User: Which surface does this nanobody cover on its target, a C_GCAxxG_C_C family protein from unclassified Theionarchaea?

Target: MDASEYSESGYNCAESVLLGLSDFLNEPCDCIPRIATGFGGGMKTGSVCGAVSGAVIAIGLHYGRKTAQDTEKRDLCYERVQEFLSAFKREHQTIICRDLLGVDITTEEGRTQYKKGNLHKKCESCVATAFRIARTLLAAE

Starting binder: QVQLVESGGGLVQAGGSLRLSCAASGSISKYFAIGWYRQAPGKQRELVAAIILSGSILYADSVKGRFTLSRDNAKNTVYLQMNSLKPEDTAVYYCNVDDGKEYWGQGTQVTVSS

Predicted starting complex, target first:
């Protein structure tokens, strides 16, 4: 299932991206999607976009290291994350939720403007972008 | 708009070689990704090889050591050198570009006979 389908099912942006990429990788883990839940809403502070966080977690599942001595895996994982972030910023200019939406979702006024402005469509765009970019980086088996 | 023109497919015996080319209408050094996917009958389209923005080259495990992806930025062209071909490599090969939107070539048939 694609990340957009998970988002339509009621998962947050981070969970949706992680679930979609986990399906693509065929790497089951009881920890998915729950390790991503806390990243929704920019960790509920409007900070780093949840779609970005979910993608970074998935990159870590594939490229990440299991021990501190494996500095080669660490550095490769860092490189893939930087490639992802650079590509995401080329399309969306920022990774910060407040900047992406133009509102501060931690305030009542910002939440009202989010609803009135249909800013969920921007979130959906970020989910689709994060999923597409990360899937390419993860496509090597 | 990115236009992609593929060439170099055909029929070859197992163990043989082919070289695919994809000429792009834009500067290939600026794309997030440019490379090749393939689709065998009854199967899903899968990545073969891609050059990403950093210059890193990604290969599917099934082709590592046999296929080599390269580029000529002056000609805006990527090449897929396919050596030690197997019947399992039989597919339509598609050039693919990701520059915020995906673009696909028309496809070129590669058939590897036993």
């Amino acid at each position: 299932m694609d990340a957009s389908e998970y988002s339509e099912s009621g998962y947050n942006c981070a969970e949706s991206v992680l679930l979609g990429l986990s399906d693509f990788l065929n790497e089951p883990c009881d920890c998915i999607p729950r390790i991503a839940t806390g990243f929704g809403g920019g960790m509920k502070t409007g900070s780093v976009c949840g779609a970005v966080s979910g993608a970074v977690i998935a990159i870590g599942l594939h490229y990440g290291r299991k021990t501190a001595q494996d500095t080669e895996k660490r550095d490769l994982c860092y490189e893939r994350v930087q490639e992802f972030l650079s590509a995401f910023k080329r399309e969306h200019q920022t990774i910060i939720c407040r900047d992406l939406l133009g509102v501060d979702i931690t305030t009542e006024e910002g939440r009202t403007q989010y609803k009135k402005g249909n800013l969920h469509k921007k979130c959906e765009s970020c989910v689709a972008t994060a999923f597409r970019i990360a899937r390419t980086l993860l496509a090597a088996e | 708009q990115v236009q992609l023109v593929e060439s170099g497919g055909g029929l070859v015996q197992a163990g043989g070689s082919l070289r695919l080319s994809c000429a792009a209408s834009g500067s290939i050094s600026k794309y997030f990704a440019i490379g090749w996917y393939r689709q065998a009958p009854g199967k899903q389209r899968e990545l073969v090889a891609a050059i990403i923005l950093s210059g890193s080259i990604l290969y599917a495990d099934s082709v590592k050591g046999r296929f080599t992806l390269s580029r000529d930025n002056a000609k805006n062209t990527v090449y897929l050198q396919m050596n030690s071909l197997k019947p399992e490599d039989t597919a339509v090969y598609y050039c693919n570009v990701d520059d915020g939107k995906e673009y696909w070539g028309q496809g070129t048939q590669v058939t590897v006979s036993s």

Expert: It covers a mostly helical surface, where the target's A87, I133, T136 and L137 form a largely nonpolar patch bordered by charged E83, R90, E91 and R132. Nothing here is measured: structures and outcomes alike are computed predictions. Numbering is sequential along each chain, not an antibody scheme.

User: Binder G100, in CDR3, grazes target E91 and R132. After G100W, does predicted binding go down?

Expert: Yes, it goes down, and the candidate has no reliable pose. Tryptophan may be too bulky here.

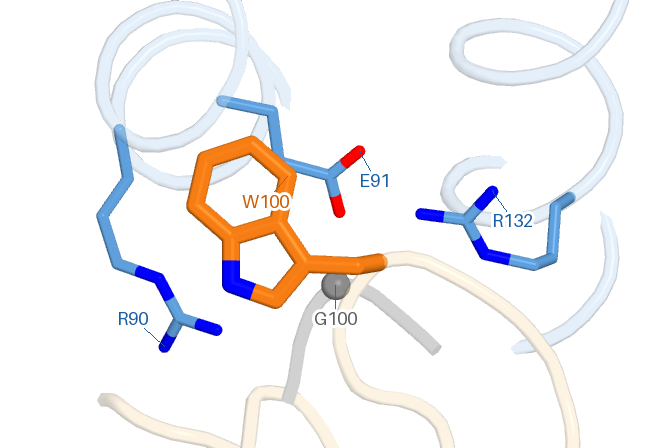
G100W near target R90, E91 and R132, with old side chains gray, new ones orange and target residues blue. These views use one predicted model apiece and draw its polar contacts as dashes; only those that persist from model to model count as bonds in the text.

User: In CDR2, binder I52 rests against target E83 and L137, while S56 skims target E79, R80 and E83. Does I52R with S56Q outperform the working design?

Expert: No, it is predicted to underperform, with its placement uncertain. Arginine may suit nonpolar L137 poorly, though either change could be responsible.

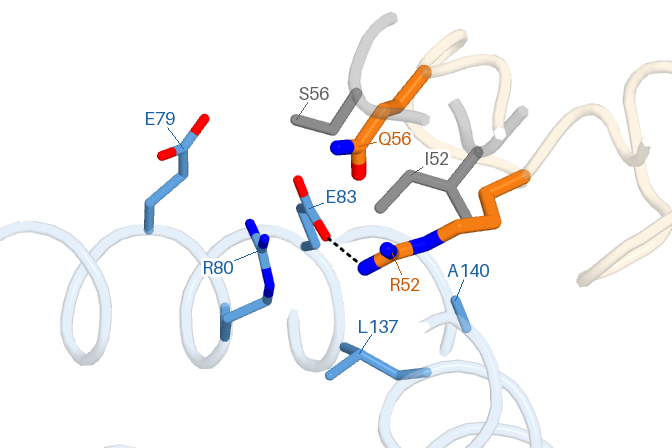
I52R and S56Q with target E79, R80, E83, L137 and A140.

User: Binder Y31 brushes target R90, and binder Y59 brushes target A140 and E141. True or false: Y31D with Y59V strengthens binding.

Expert: False; predicted binding gets weaker, and no clear pose emerges. The tyrosines' faint contacts don't explain the loss.

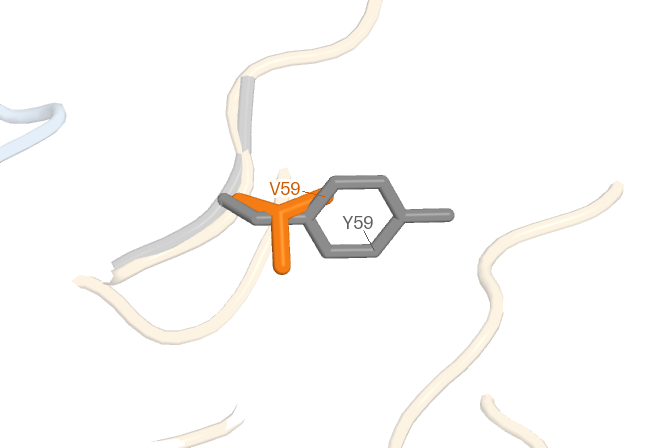
Y59V laid onto the earlier design's pose, with no target residue close enough to draw.

User: Binder I52 meets target E83 and L137, and binder G100 borders target E91 and R132. Do I52P and G100T together lower binding?

Expert: Yes, modelled binding drops, leaving no dependable pose. Proline might distort CDR2, or threonine crowd CDR3.

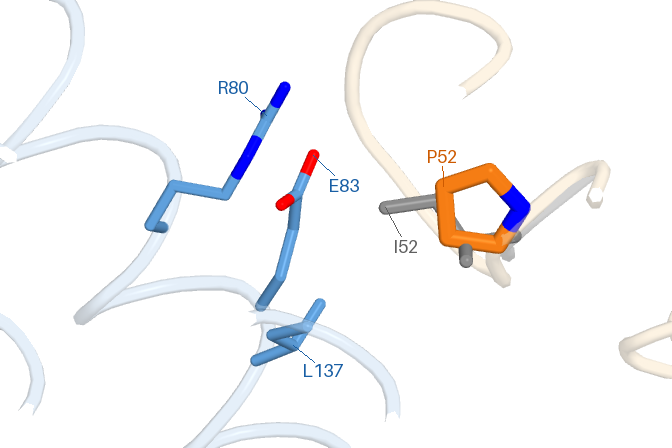
I52P laid onto the earlier design's pose, with target R80, E83 and L137.

User: Binder Y59 only just reaches target A140 and E141. Does Y59W alone beat the working design?

Expert: No, it is expected to bind less well and cannot be placed confidently. The larger ring may fit poorly, but the contacts leave the cause open.

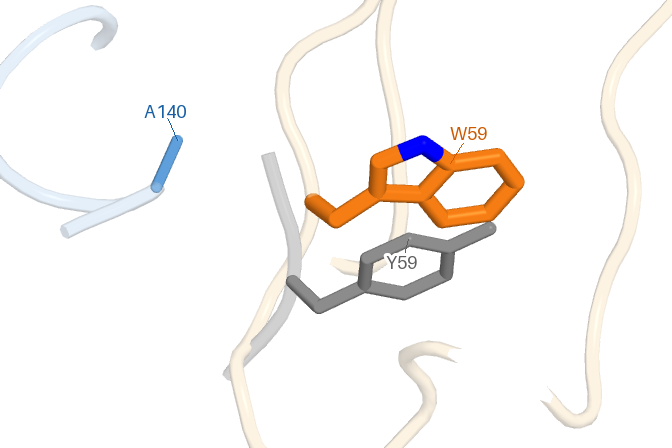
Y59W beside target A140.

User: Binder L53 leans on target R90, and binder S54 hydrogen-bonds to target E83. True or false: L53Y with S54G strengthens binding.

Expert: False; computed binding weakens, without a settled pose. Glycine removes a hydroxyl and tyrosine adds bulk, and either might hurt.

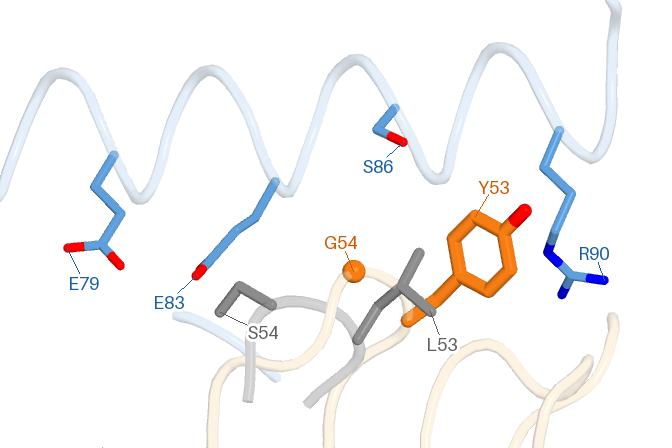
L53Y and S54G with target E79, E83, S86 and R90.

User: Binder Y31, in CDR1, lightly touches target R90. After Y31F, does binding go down?

Expert: No, predicted binding goes up instead, and this becomes the working design. F31 still only grazes R90, and binder D99 loses its salt bridge to that arginine, so the contacts don't explain why removing the hydroxyl helps.

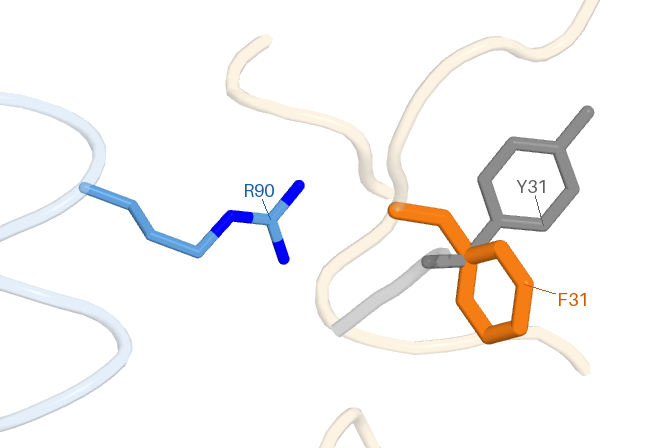
Y31F beside target R90.

User: Binder F32 nestles against target A87, I133, T136 and L137. Does F32L outperform the working design?

Expert: No, it is predicted to fall far short, with no trustworthy pose. Leucine is also hydrophobic, but probably cannot cover this patch as the broad, flat ring does.

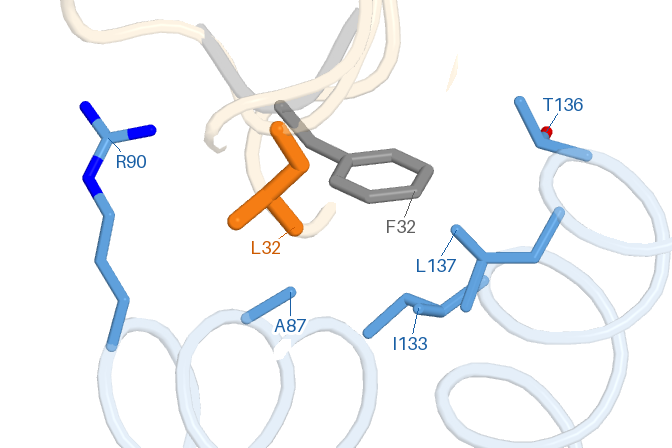
F32L with target A87, R90, I133, T136 and L137.

User: Binder F31 skims target R90, while binder D98 forms a salt bridge with target R132, near the like-charged E91. True or false: F31A with D98S strengthens binding.

Expert: False; modelled binding gets much weaker, and the pose is unresolved. Losing the charge pair is a plausible cause, though losing the ring may matter too.

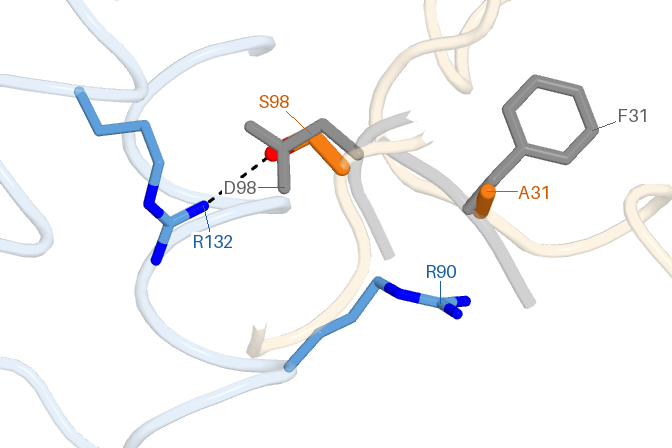
D98S and F31A with target R90 and R132.

User: Binder I52 now rests on target E83, and binder G100 still grazes target E91 and R132. After I52L and G100S, does binding fall?

Expert: No, it stays about level in the prediction, so neither change is kept. L52 meets target L137, while S100 contacts E91 and makes backbone hydrogen bonds with E91 and R132. Binder S56 gains a hydrogen bond to target E79, and binder D99 regains its bridge to target R90. The cost of stripping water from these polar groups may offset their new bonds.

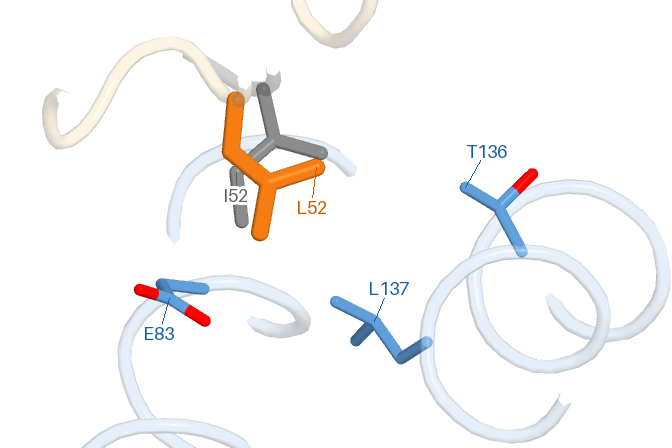
I52L with target E83, T136 and L137.

User: Binder F32 covers the nonpolar patch, and binder Y59 brushes target A140 and E141. Does F32P with Y59S outperform the working design?

Expert: No, predicted binding is far poorer, with no credible placement. Proline removes the ring and constrains the backbone, a likely cause, although Y59S may contribute.

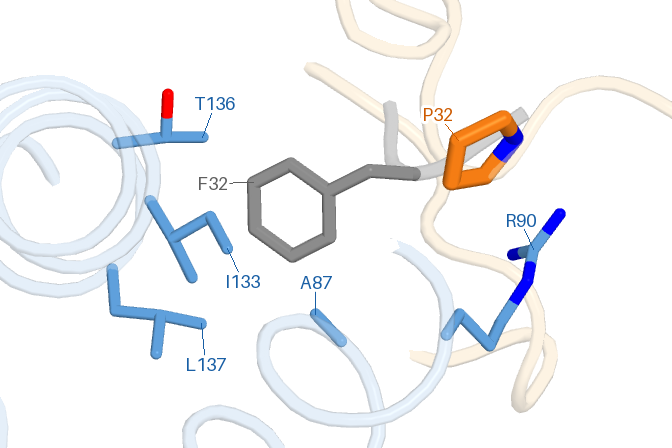
F32P laid onto the earlier design's pose, with target A87, R90, I133, T136 and L137.

User: Binder A33 makes marginal contact with target T136. True or false: A33I strengthens binding.

Expert: False; computed binding weakens sharply, and the pose is uncertain. There may be no room for a branched side chain next to binder F32.

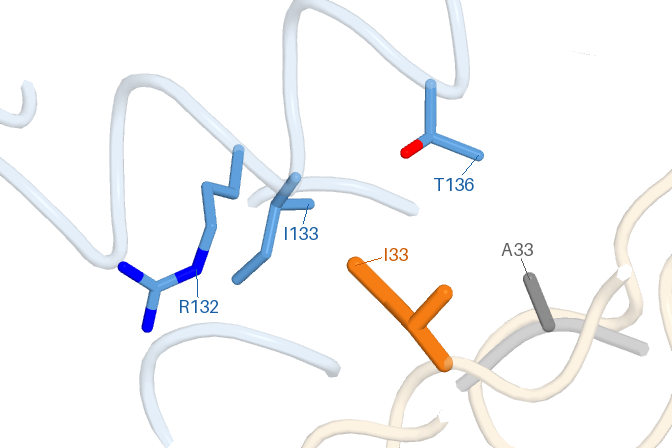
A33I with target R132, I133 and T136.

User: Binder I52 lies against target E83, and binder L53 against target R90. After I52L and L53S, does binding go down?

Expert: No, it is predicted to rise, and both changes carry forward. L52 touches target E83 and L137, while S53 has no steady partner. Binder S56 gains a hydrogen bond to target E79, and binder G100 a backbone hydrogen bond to target R132. Since I52L gives no gain alongside G100S, the smaller, polar S53 may help the loop settle, but neither change is isolated.

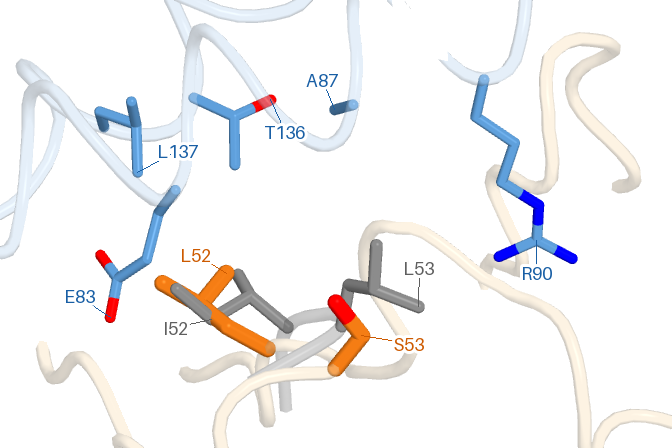
I52L and L53S with target E83, A87, R90, T136 and L137.

User: Binder G100 now has that backbone bond to target R132. Does G100D outperform the working design?

Expert: No, it is expected to underperform by a wide margin, with no reliable pose. Aspartate may repel target E91 or strain a turn that favors very small residues.

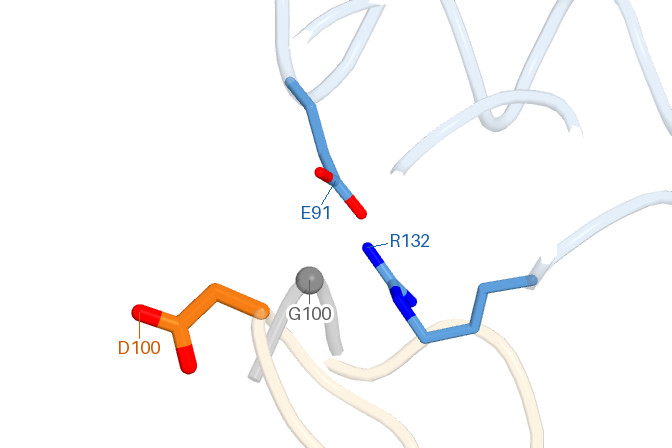
G100D with target E91 and R132.

User: Binder K30 has a backbone hydrogen bond with target R90, and binder D98 pairs with target R132. True or false: K30W with D98Q strengthens binding.

Expert: False; predicted binding gets weaker. W30 lies against target A87 and R90, while Q98 hydrogen-bonds to target T136. These contacts probably fail to make up for the lost salt bridge, though tryptophan could carry its own cost.

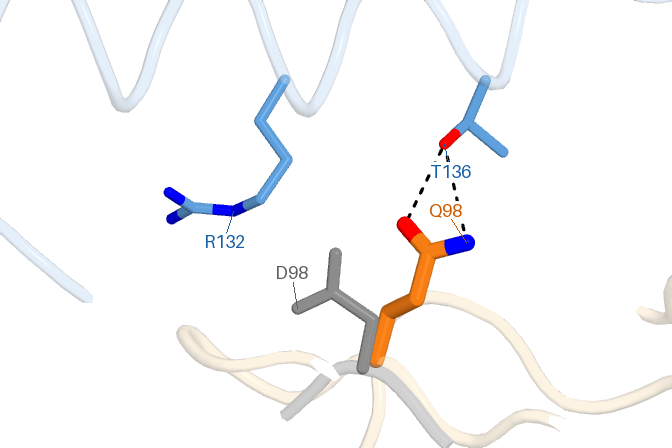
D98Q with target R132 and T136.

User: Binder K30 keeps its backbone bond to target R90, and binder S56 hydrogen-bonds to target E79 and E83. After K30D and S56R, does binding drop?

Expert: No, modelled binding improves, and both join the working design. D30 forms a salt bridge with R90, and R56 forms one with E83 while lying against target R80 despite their like charges. Binder L58 trades target L137 for T136 and E141, binder Y59 bonds backbone to backbone with E141, and binder S54 loses its hold on E83. Matching charges at the patch's rim probably helps, though the credit cannot be divided.

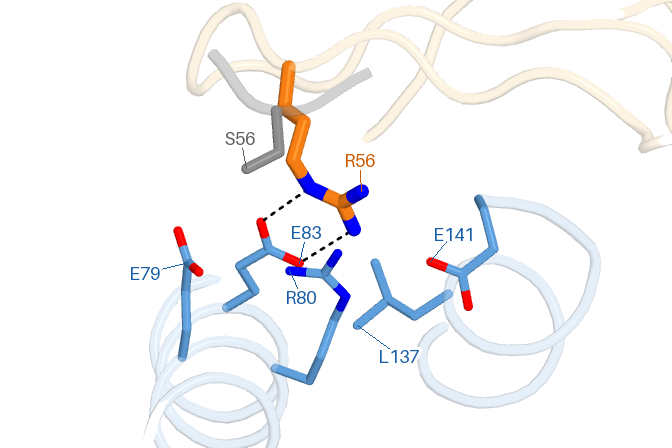
S56R with target E79, R80, E83, L137 and E141.

User: Binder F32 still sits on target A87, I133, T136 and L137. Does F32I outperform the working design?

Expert: No, its predicted binding is far worse, without a convincing pose. As with leucine, a hydrophobic chain apparently cannot replace the ring.

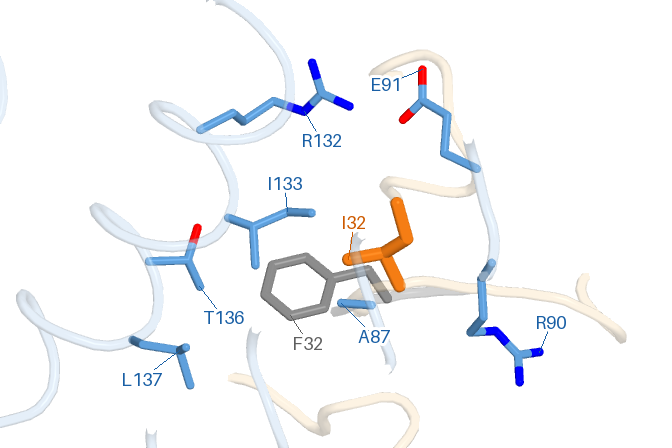
F32I with target A87, I133, T136, L137 and their charged neighbors.

User: Which design is best overall, and what does this target want from a binder?

Expert: The best carries K30D, Y31F, I52L, L53S and S56R: QVQLVESGGGLVQAGGSLRLSCAASGSISDFFAIGWYRQAPGKQRELVAAILSSGRILYADSVKGRFTLSRDNAKNTVYLQMNSLKPEDTAVYYCNVDDGKEYWGQGTQVTVSS

It is predicted to bind far better than the start, with moderate confidence in its interface.

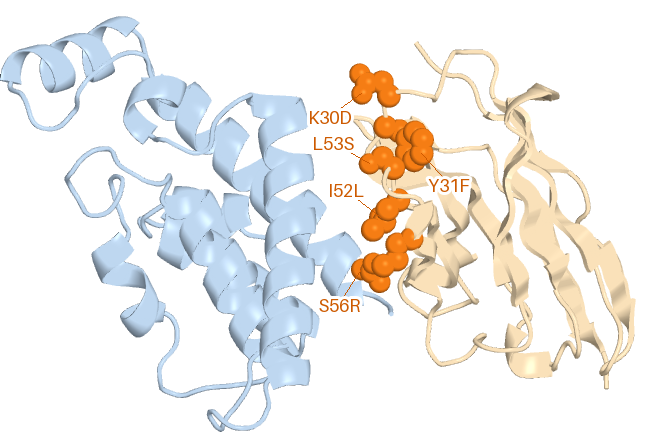
The final complex, with the target pale blue, the binder pale orange and side chains that differ from the start as orange spheres.

The predictions favor a nonpolar center ringed by complementary charges. At the center, binder F32 covers the target's patch, supported by binder L52 on target L137 and binder L58 on target T136 and A140. Around it, they favor acidic binder residues at 30 and 98, facing target R90 and R132, and arginine at 56, facing target E83, though the evidence for these comes from paired changes. Phenylalanine is preferred to tyrosine at binder position 31, and serine suits 53 alongside L52.

They disfavor replacing the binder's F32 ring with an aliphatic side chain, enlarging A33 to isoleucine, or putting tryptophan or aspartate at 100. Every candidate that replaces binder Y59 or D98 also fares worse, so the predictions favor keeping both.